The target is FliS from Salmonella typhimurium, a chaperone that binds flagellin before its export. The site considered here is a patch of helical surface with an adjoining loop, and the binder is an antibody Fv.

Target sequence: MYTASGIKAYAQVSVESAVMSASPHQLIEMLFDGANSALVRARLFLEQGDVVAKGEALSKAINIIDNGLKAGLDQEKGGEIATNLSELYDYMIRRLLQANLRNDAQAIEEVEGLLSNIAEAWKQISPKASFQESR

Starting design: VH: EVQLVQSGAEVKKPGSSVKVSCKASGGKFVRLIISWVRQAPGQGLEWMGVIIILLDKINYAQKFQGRVTITADESTSTAYMELSSLRSEDTAVYYCARGDFTSGDLFSAYWGQGTLVTVSS VL: NFMLTQPHSVSESPGKTVTISCTRSSGDIGSSYVQWYQQRPGSAPTTVIYENTKRASGVPDRFSGSIDSSSNSASLTISGLKTEDEADYYCQSWDSDLKEWVFGGGTKLTVL

This is the structural model for those sequences.
Amino acid sequence: MYTASGIKAYAQVSVESAVMSASPHQLIEMLFDGANSALVRARLFLEQGDVVAKGEALSKAINIIDNGLKAGLDQEKGGEIATNLSELYDYMIRRLLQANLRNDAQAIEEVEGLLSNIAEAWKQISPKASFQESR
Amino acid sequence: EVQLVQSGAEVKKPGSSVKVSCKASGGKFVRLIISWVRQAPGQGLEWMGVIIILLDKINYAQKFQGRVTITADESTSTAYMELSSLRSEDTAVYYCARGDFTSGDLFSAYWGQGTLVTVSS
Amino acid sequence: NFMLTQPHSVSESPGKTVTISCTRSSGDIGSSYVQWYQQRPGSAPTTVIYENTKRASGVPDRFSGSIDSSSNSASLTISGLKTEDEADYYCQSWDSDLKEWVFGGGTKLTVL
């Protein structure tokens, strides 16, 4: 599995590769925020009985996890930690697919918690510190 | 490798609109970050805006705010840029350019062939 | 907001070294990454340098990028000039206040 220090070490290695809004670090933050926002919306729609909107929100979250967070992992530089994160993201995707099929709000909340933990560890790595180190 | 193929050249009257398409092939469209850049004849490059398709997030350059609309259609793997209220100074080659999350090349590694838009009275 | 200023043109003989400057008008050049693009006549631009100093795939190591905080500028240096290097070169950086990319005015490199 992974630890907060392992996530920080991986984040440090990965930040050098890309920029969108000013830094690669900020792009990854946007992915976490987007996925979590979609999960919160999915849980609220489910509480309201709006099954169609819930499914659309879960599909958005799954897309962000699969095509953003997982796809953006650098296996070559991240080694075992990147592999463990990839497997964790795969678990989250499977969990959300089951939650969608079964209207399971607790499974959605579980994935929200996992993403929030990873996102918090990622946010603690400063773009300024990473920028200076990569130079 | 993702390739970007743009729509053909257009001639427009002042005051009208133009919508340029940018079709992506050879990859996962949802992972793309598409920028639009224009170049007037004999002039430099001018950034117009960007869409992060995965997040449906769009930023426009201040100069074009209110006249430019950027969209994407996942079902056809096509991004669009529409510029309204055309003037003669909008005559330019319009480029789409892309990065994606998997390459670490978030901006402008690969460019479409360009679309000439001519605005003449 | 800021502007990026480049010389309009530079020229140099084959085999020599040329440096193209990119000066930021306000705020620190080091606050955002700088990219460099090459555009040959009749072609779309291609990336040469990204993240200040990193060469894009397939770009020869005779191309290098640097940042100079004292002059608030970025530079593209091309050593061992070849005739195929004749092109327009643009720098680019992010404006975090406006949330937009800014291009320099471009530099025409002539190899004589």

All structures and binding outcomes below are computer predictions, not measurements. Numbering runs sequentially along each chain and follows no antibody scheme. Binder residues are marked VH or VL, and unmarked residues belong to FliS.

At the start, VH Ile52, Leu55, Phe101 and Leu106 cover the nonpolar target residues Leu27, Met30, Leu31 and Ile64. VH Val30, Arg31 and Leu54 gather around the target's Asn67, while VL Tyr33 rests against Val19 and Pro24 of FliS. Each trial makes one or two swaps in the best design so far, called the incumbent.

## Trial 1: VH I33F/L54V

With VH I33F/L54V, predicted affinity is about the same. In CDR-H1, VH Phe33 settles against Leu27, which the isoleucine only grazes. In CDR-H2, the shorter VH Val54 keeps Asn63 and Ile64, loses Asn67 and makes a backbone hydrogen bond to Lys60 as the pose shifts. Gains and losses may cancel, and the starting design remains the incumbent.

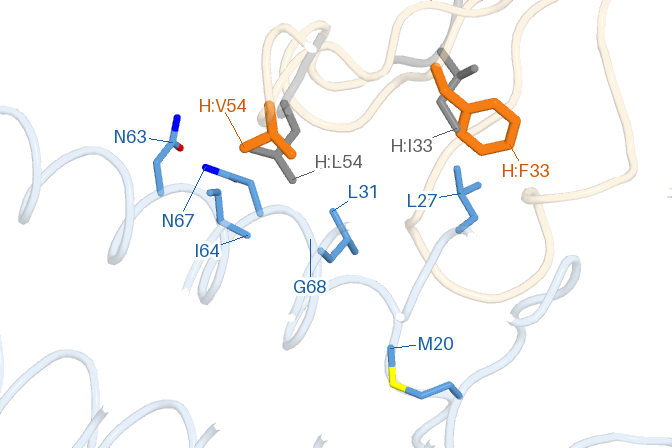
VH I33F/L54V, with old side chains in gray, new ones in orange and target residues, including Leu27, Asn63, Ile64 and Asn67, in blue. Dashes in these pictures mark polar contacts in a single prediction; the discussion ignores those that don't recur across predictions.

## Trial 2: VH F101I/L106P

The CDR-H3 pair VH F101I/L106P is predicted to strengthen binding. VH Phe101 lies against both Leu27 and Leu31, whereas the isoleucine holds only Leu31. VH Pro106 keeps the leucine's contact with Leu27 and adds Pro24, and the binder repositions. Smaller nonpolar side chains and a stiffer loop may fit this surface more closely, though neither swap is tested alone. Both carry forward.

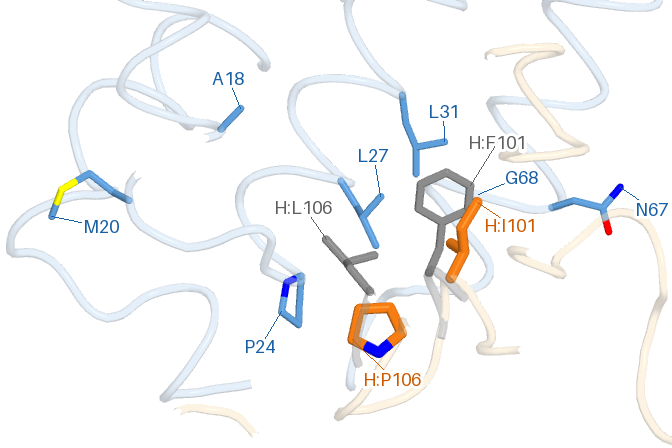
VH F101I/L106P beside the target's Pro24, Leu27 and Leu31.

## Trial 3: VH R31Y/VL S32I

VH R31Y/VL S32I comes out far behind in the prediction. In the incumbent, VH Arg31 hydrogen-bonds to Asn67 and VL Ser32 just brushes Met20. The variant cannot be placed reliably on FliS, so its contacts are unknown. Losing the arginine's long, flexible hydrogen-bond donor is a plausible cause, but the VL swap may contribute. Neither is kept.

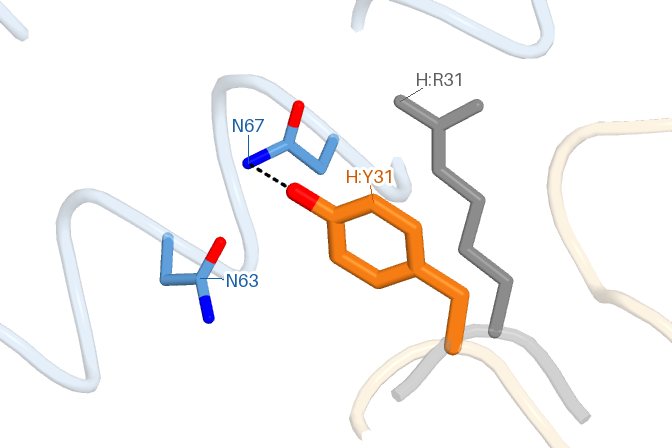
VH R31Y near the target's Asn63 and Asn67, with the old binder overlaid on the new pose.

## Trial 4: VL N52D

The modelled interface improves with VL N52D. This CDR-L2 position has no stable contact with FliS as either asparagine or aspartate, although elsewhere VH Asn59 now meets Met20. The added negative charge might act indirectly, but the contacts do not explain the gain. VL Asp52 joins the incumbent.

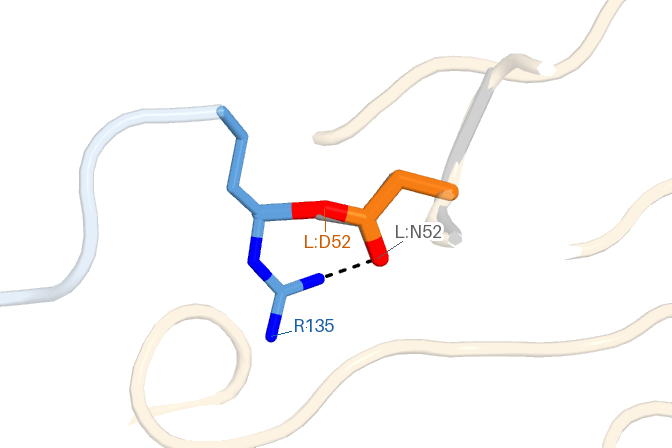
VL N52D and the target's Arg135, with the old binder superimposed on the new pose.

## Trial 5: VH I52F/L54I

Predicted affinity is much lower with VH I52F/L54I. VH Ile52 sits against Met20 and Met30, while the phenylalanine leaves Met30 and spreads over Val19, Met20, Leu27 and Leu31. VH Ile54 retains Ile64 and Asn67 but lacks the leucine's Asn63 contact and backbone hydrogen bond to Lys60. The pose moves, and VH Leu55 loses Leu31. The ring may win its extra contacts by displacing the rest of CDR-H2, and the pair is dropped.

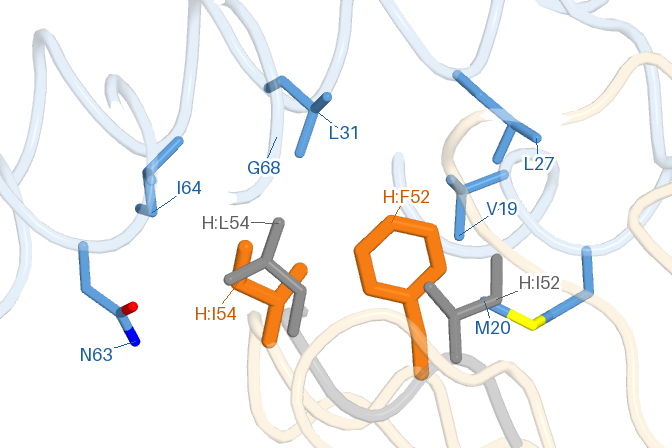
VH I52F/L54I among the target's Val19, Met20, Leu27, Leu31, Asn63 and Ile64.

## Trial 6: VH V30I/VL E51W

VH V30I/VL E51W probably weakens predicted binding. VH Ile30 adds Asn63 to the valine's contact with Asn67. VL Trp51 covers Pro24 as the glutamate does, and also reaches Phe131 and hydrogen-bonds to the backbone of Ala22. Further contacts form elsewhere, but VH Ile33 parts from Leu27 and VH Asn59 from Met20. Those losses may outweigh what the larger side chains add. The incumbent stands.

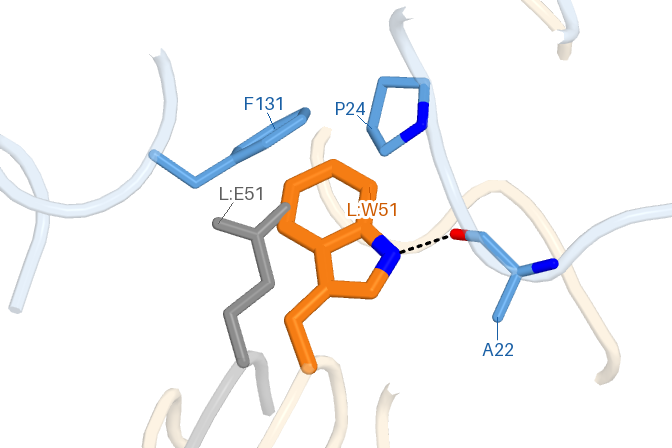
VL E51W with the target's Ala22, Pro24 and Phe131.

## Trial 7: VH L55V/I101L

The modelled interface deteriorates sharply with VH L55V/I101L. Before the swaps, VH Leu55 nestles among Met30, Leu31 and Ile64, and VH Ile101 touches Leu27 and Leu31 in the current incumbent. Afterward, no dependable pose emerges. Both swaps preserve nonpolar character, which suggests that reach and branching matter here. Valine may be too short, though its effect cannot be separated from its partner's. Both are discarded.

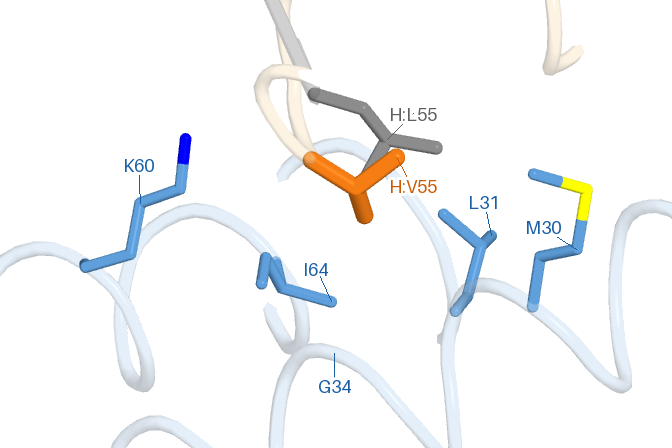
VH L55V facing the target's Met30, Leu31, Gly34, Lys60 and Ile64.

## Trial 8: VH L55W/D56Q

VH L55W/D56Q is predicted to weaken binding greatly. It replaces the same well-packed VH Leu55, along with VH Asp56, which only skims Lys60, and again the binder's placement is uncertain. Tryptophan may be too bulky for the space among Met30, Leu31 and Ile64, and removing a negative charge near a lysine could also cost something. The incumbent keeps both residues.

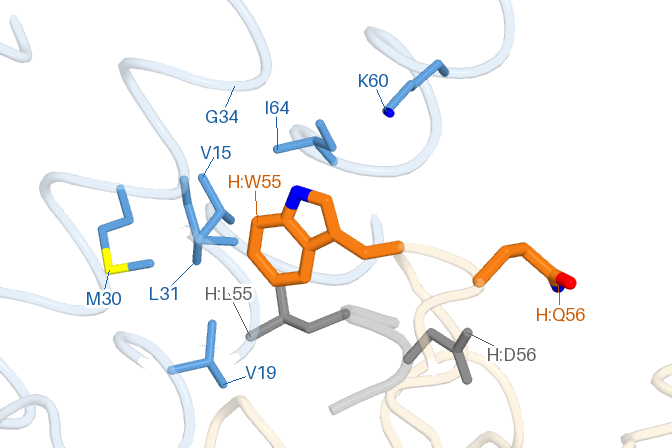
VH L55W/D56Q near the target's Met30, Leu31, Lys60 and Ile64.

## Trial 9: VH I52M

On its own, VH I52M lowers predicted affinity. The methionine keeps Met30 but trades Met20 for Leu27. In the shifted pose, VH Ile33 makes the opposite trade, VH Pro106 gains Ala18 and Val19, and VH Arg31 no longer packs against Asn67. Together with the phenylalanine variant, this suggests that compact, branched isoleucine seats the loop better than a longer side chain. VH Ile52 stays.

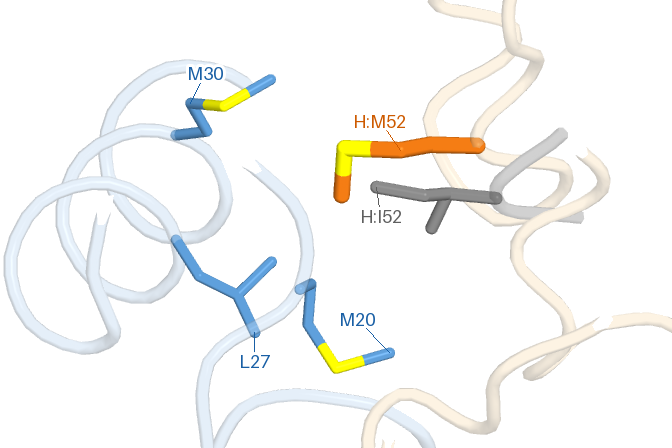
VH I52M beside the target's Met20, Leu27 and Met30.

## Trial 10: VL Y33D

VL Y33D leaves predicted binding essentially unchanged. The CDR-L1 tyrosine leans on Ser23, while the aspartate has only glancing contact with Ala22, Ser23 and Pro24. Elsewhere, VH Lys57 gains a hydrogen bond to the Val15 backbone, and VH Arg31 loses its packing against Asn67. The ring appears dispensable, but with no advantage the swap is not adopted.

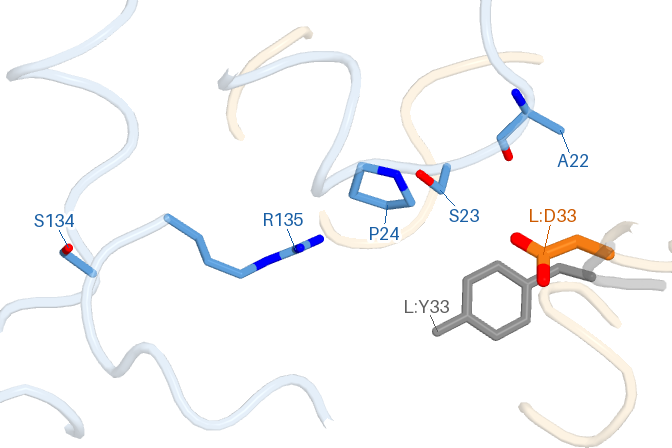
VL Y33D by the target's Ala22, Ser23 and Pro24.

## Trial 11: VH R31F/VL G30E

The prediction puts VH R31F/VL G30E far behind the incumbent. VH Arg31 both lies against Asn67 and hydrogen-bonds to it, whereas VL Gly30 scarcely reaches Arg135. The variant yields no trustworthy pose and is set aside. Both aromatic replacements of VH Arg31 have now fared badly with different partner swaps, which points toward the arginine without isolating it.

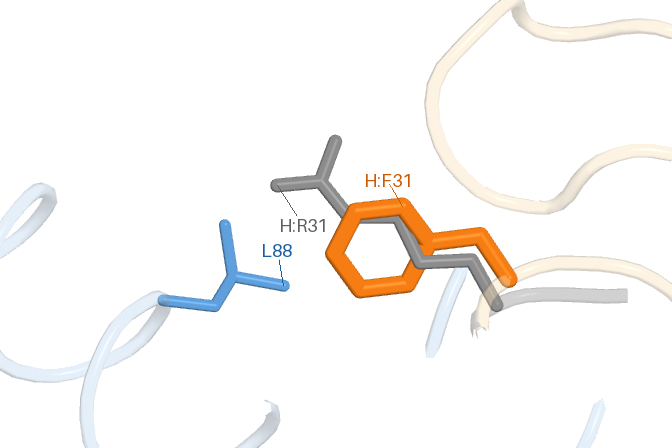
VH R31F and the target's Leu88, with the old binder laid over the new pose.

## Trial 12: VL S32G/W94F

VL S32G/W94F comes out about level in the prediction. Neither serine nor glycine at VL position 32 holds a lasting contact. In CDR-L3, VL Trp94 covers Met20, Ser21 and Ala22, but the phenylalanine meets Phe131 in an altered pose. VH Val50 and Ile52 also gain the target's Phe131, while VL Tyr33 loses Ser23 and VL Glu51 loses Pro24. This looks like an even exchange, and the incumbent is retained.

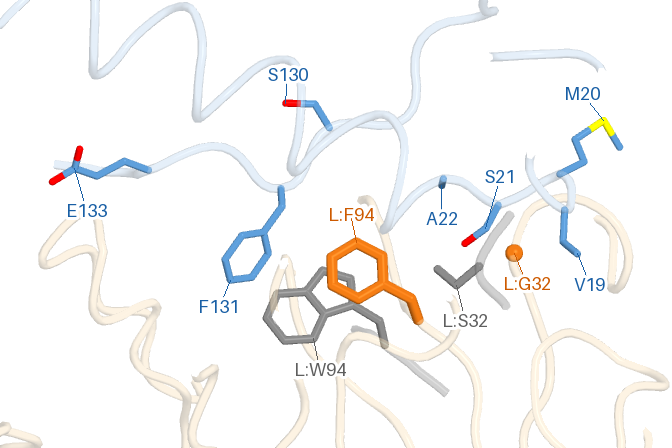
VL S32G/W94F with the target's Met20, Ser21, Ala22 and Phe131.

## Trial 13: VL G30I

Predicted affinity holds steady with VL G30I. Where glycine hardly touches Arg135, isoleucine rests against it and makes a backbone hydrogen bond to Ser134. VH Lys28 gains a hydrogen bond to Asn67, yet packing is lost between VH Arg31 and Asn67, VH Ile33 and Leu27, and VH Ile52 and Met30. Contacts at the target's possibly mobile C-terminus may merely offset losses on the helices. The swap is not kept.

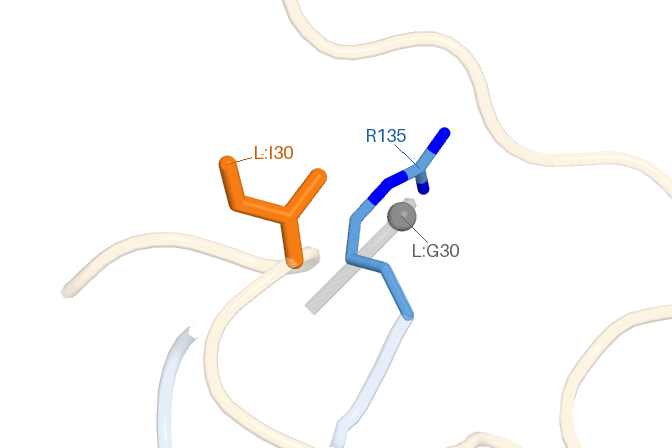
VL G30I next to the target's Arg135.

## Trial 14: VH K57T/VL W94F

VH K57T/VL W94F comes out ahead in the prediction. VH Thr57, like the lysine, only brushes Ala18 and Met30, and it adds a light touch on Met20. VL Phe94 gives up the tryptophan's Ser21 contact but this time stays on Met20 and Ala22. Removing a long, charged side chain beside nonpolar residues may help. However, VL Phe94 sits differently than in trial 12, so the threonine cannot take sole credit. Both swaps enter the incumbent.

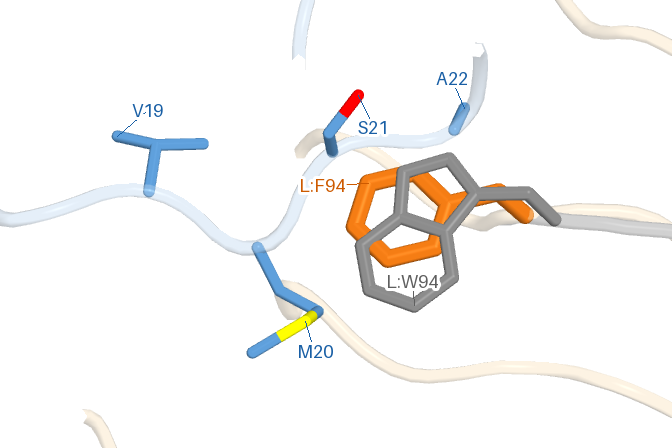
VL W94F along the target's Val19, Met20, Ser21 and Ala22.

## Trial 15: VH P106F/VL E51V

With VH P106F/VL E51V, the modelled interface probably deteriorates. VH Phe106 keeps Leu27 but exchanges Pro24 for Met30. VL Val51 also loses the glutamate's hold on Pro24 and only skirts Ala18, Val19 and Ser21. As the pose changes, CDR-H3 gains hydrogen bonds to the target loop, but VH Ile101 leaves Leu27 and VH Thr102 leaves Gly72. Uncovering Pro24 may be the cost, and neither swap carries forward.

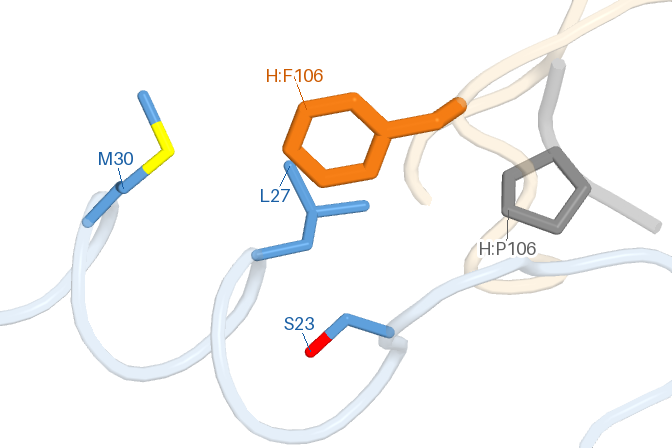
VH P106F near the target's Ser23, Leu27 and Met30, with the old binder overlaid on the new pose.

## Trial 16: VH I33M/G104M

Predicted affinity falls steeply with VH I33M/G104M. VH Met33 adds Ala22 to the existing Leu27 contact, and VH Met104 presses on Pro24, which the glycine only grazes. The binder shifts, VH Val50 loses Met20, VH Ile52 loses Met30, and the hydrogen bond from VH Arg31 moves to the backbone of Asn67. The two long side chains may push established contacts out of register. The incumbent is unchanged.

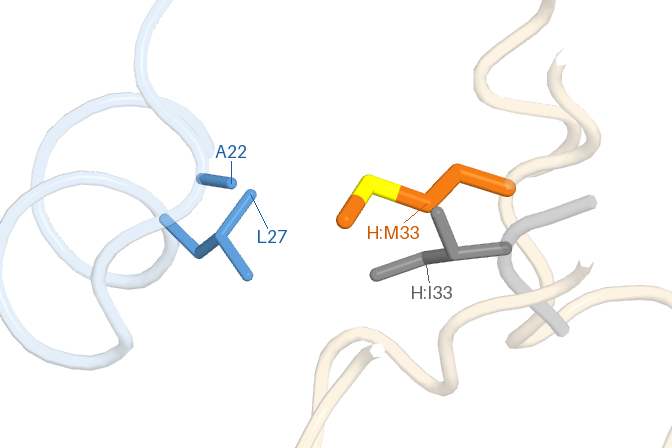
VH I33M beside the target's Ala22 and Leu27.

## Trial 17: VH D105G

VH D105G is predicted to strengthen binding. The aspartate has no persistent contact and the glycine only just reaches Leu27, so the main changes involve neighbors. VH Ile101 gains Gly68, VH Phe107 gains Pro24, and VH Pro106 trades Leu27 for Ser23. Glycine may let CDR-H3 settle more comfortably while removing a charge near a nonpolar surface. The swap is kept.

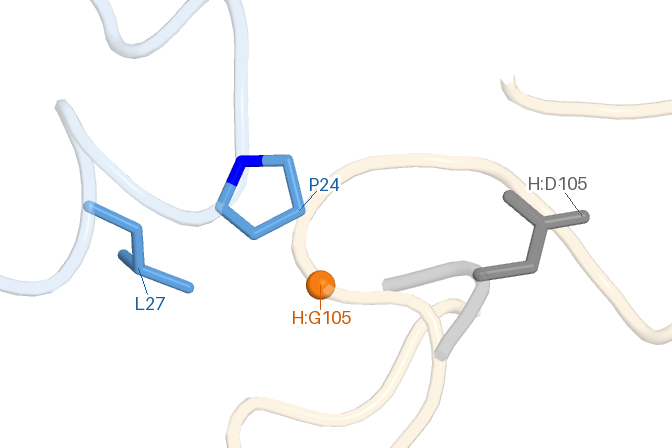
VH D105G by the target's Pro24 and Leu27, with the old binder superimposed on the new pose.

## What the predictions favor

The best design overall carries VH K57T/F101I/D105G/L106P and VL N52D/W94F. Its predicted affinity is far higher than that of the start, and its interface is modelled with confidence.

Final design: VH: EVQLVQSGAEVKKPGSSVKVSCKASGGKFVRLIISWVRQAPGQGLEWMGVIIILLDTINYAQKFQGRVTITADESTSTAYMELSSLRSEDTAVYYCARGDITSGGPFSAYWGQGTLVTVSS VL: NFMLTQPHSVSESPGKTVTISCTRSSGDIGSSYVQWYQQRPGSAPTTVIYEDTKRASGVPDRFSGSIDSSSNSASLTISGLKTEDEADYYCQSFDSDLKEWVFGGGTKLTVL

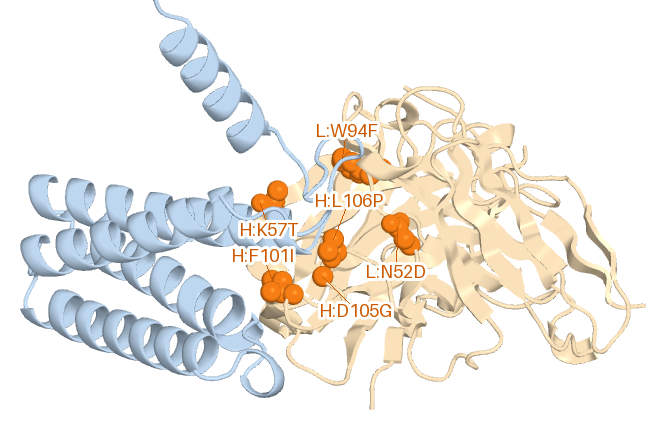
The final complex, with FliS in pale blue, the binder in pale orange and side chains that differ from the start as orange spheres.

On the nonpolar patch formed by Leu27, Met30, Leu31 and Ile64, the predictions favor medium-sized aliphatic side chains: isoleucine at VH 33, 52 and 101, and leucine at VH 54 and 55. At the polar edge they favor VH Arg31, which hydrogen-bonds to Asn67, with VH Val30 alongside and VH Thr102 against Ala71 and Gly72.

The target stretch from Met20 to Pro24 is covered largely by rings. VL Phe94 and VL Trp101 lie on Met20 and Ala22, while VH Pro106, VH Phe107 and VL Glu51 meet Pro24. Positions with little direct contact matter too, since glycine at VH 105 and aspartate at VL 52 each improve predicted binding as single swaps.

The predictions argue against a longer side chain at VH 52. On the less direct evidence of paired swaps, they also disfavor aromatics at VH 31, resizing VH Leu55, and methionines at VH 33 and 104 together. Extra contacts with the target's C-terminal tail bring no clear predicted benefit. Overall, they favor a compact fit that preserves the helical contacts over added bulk that touches more of FliS.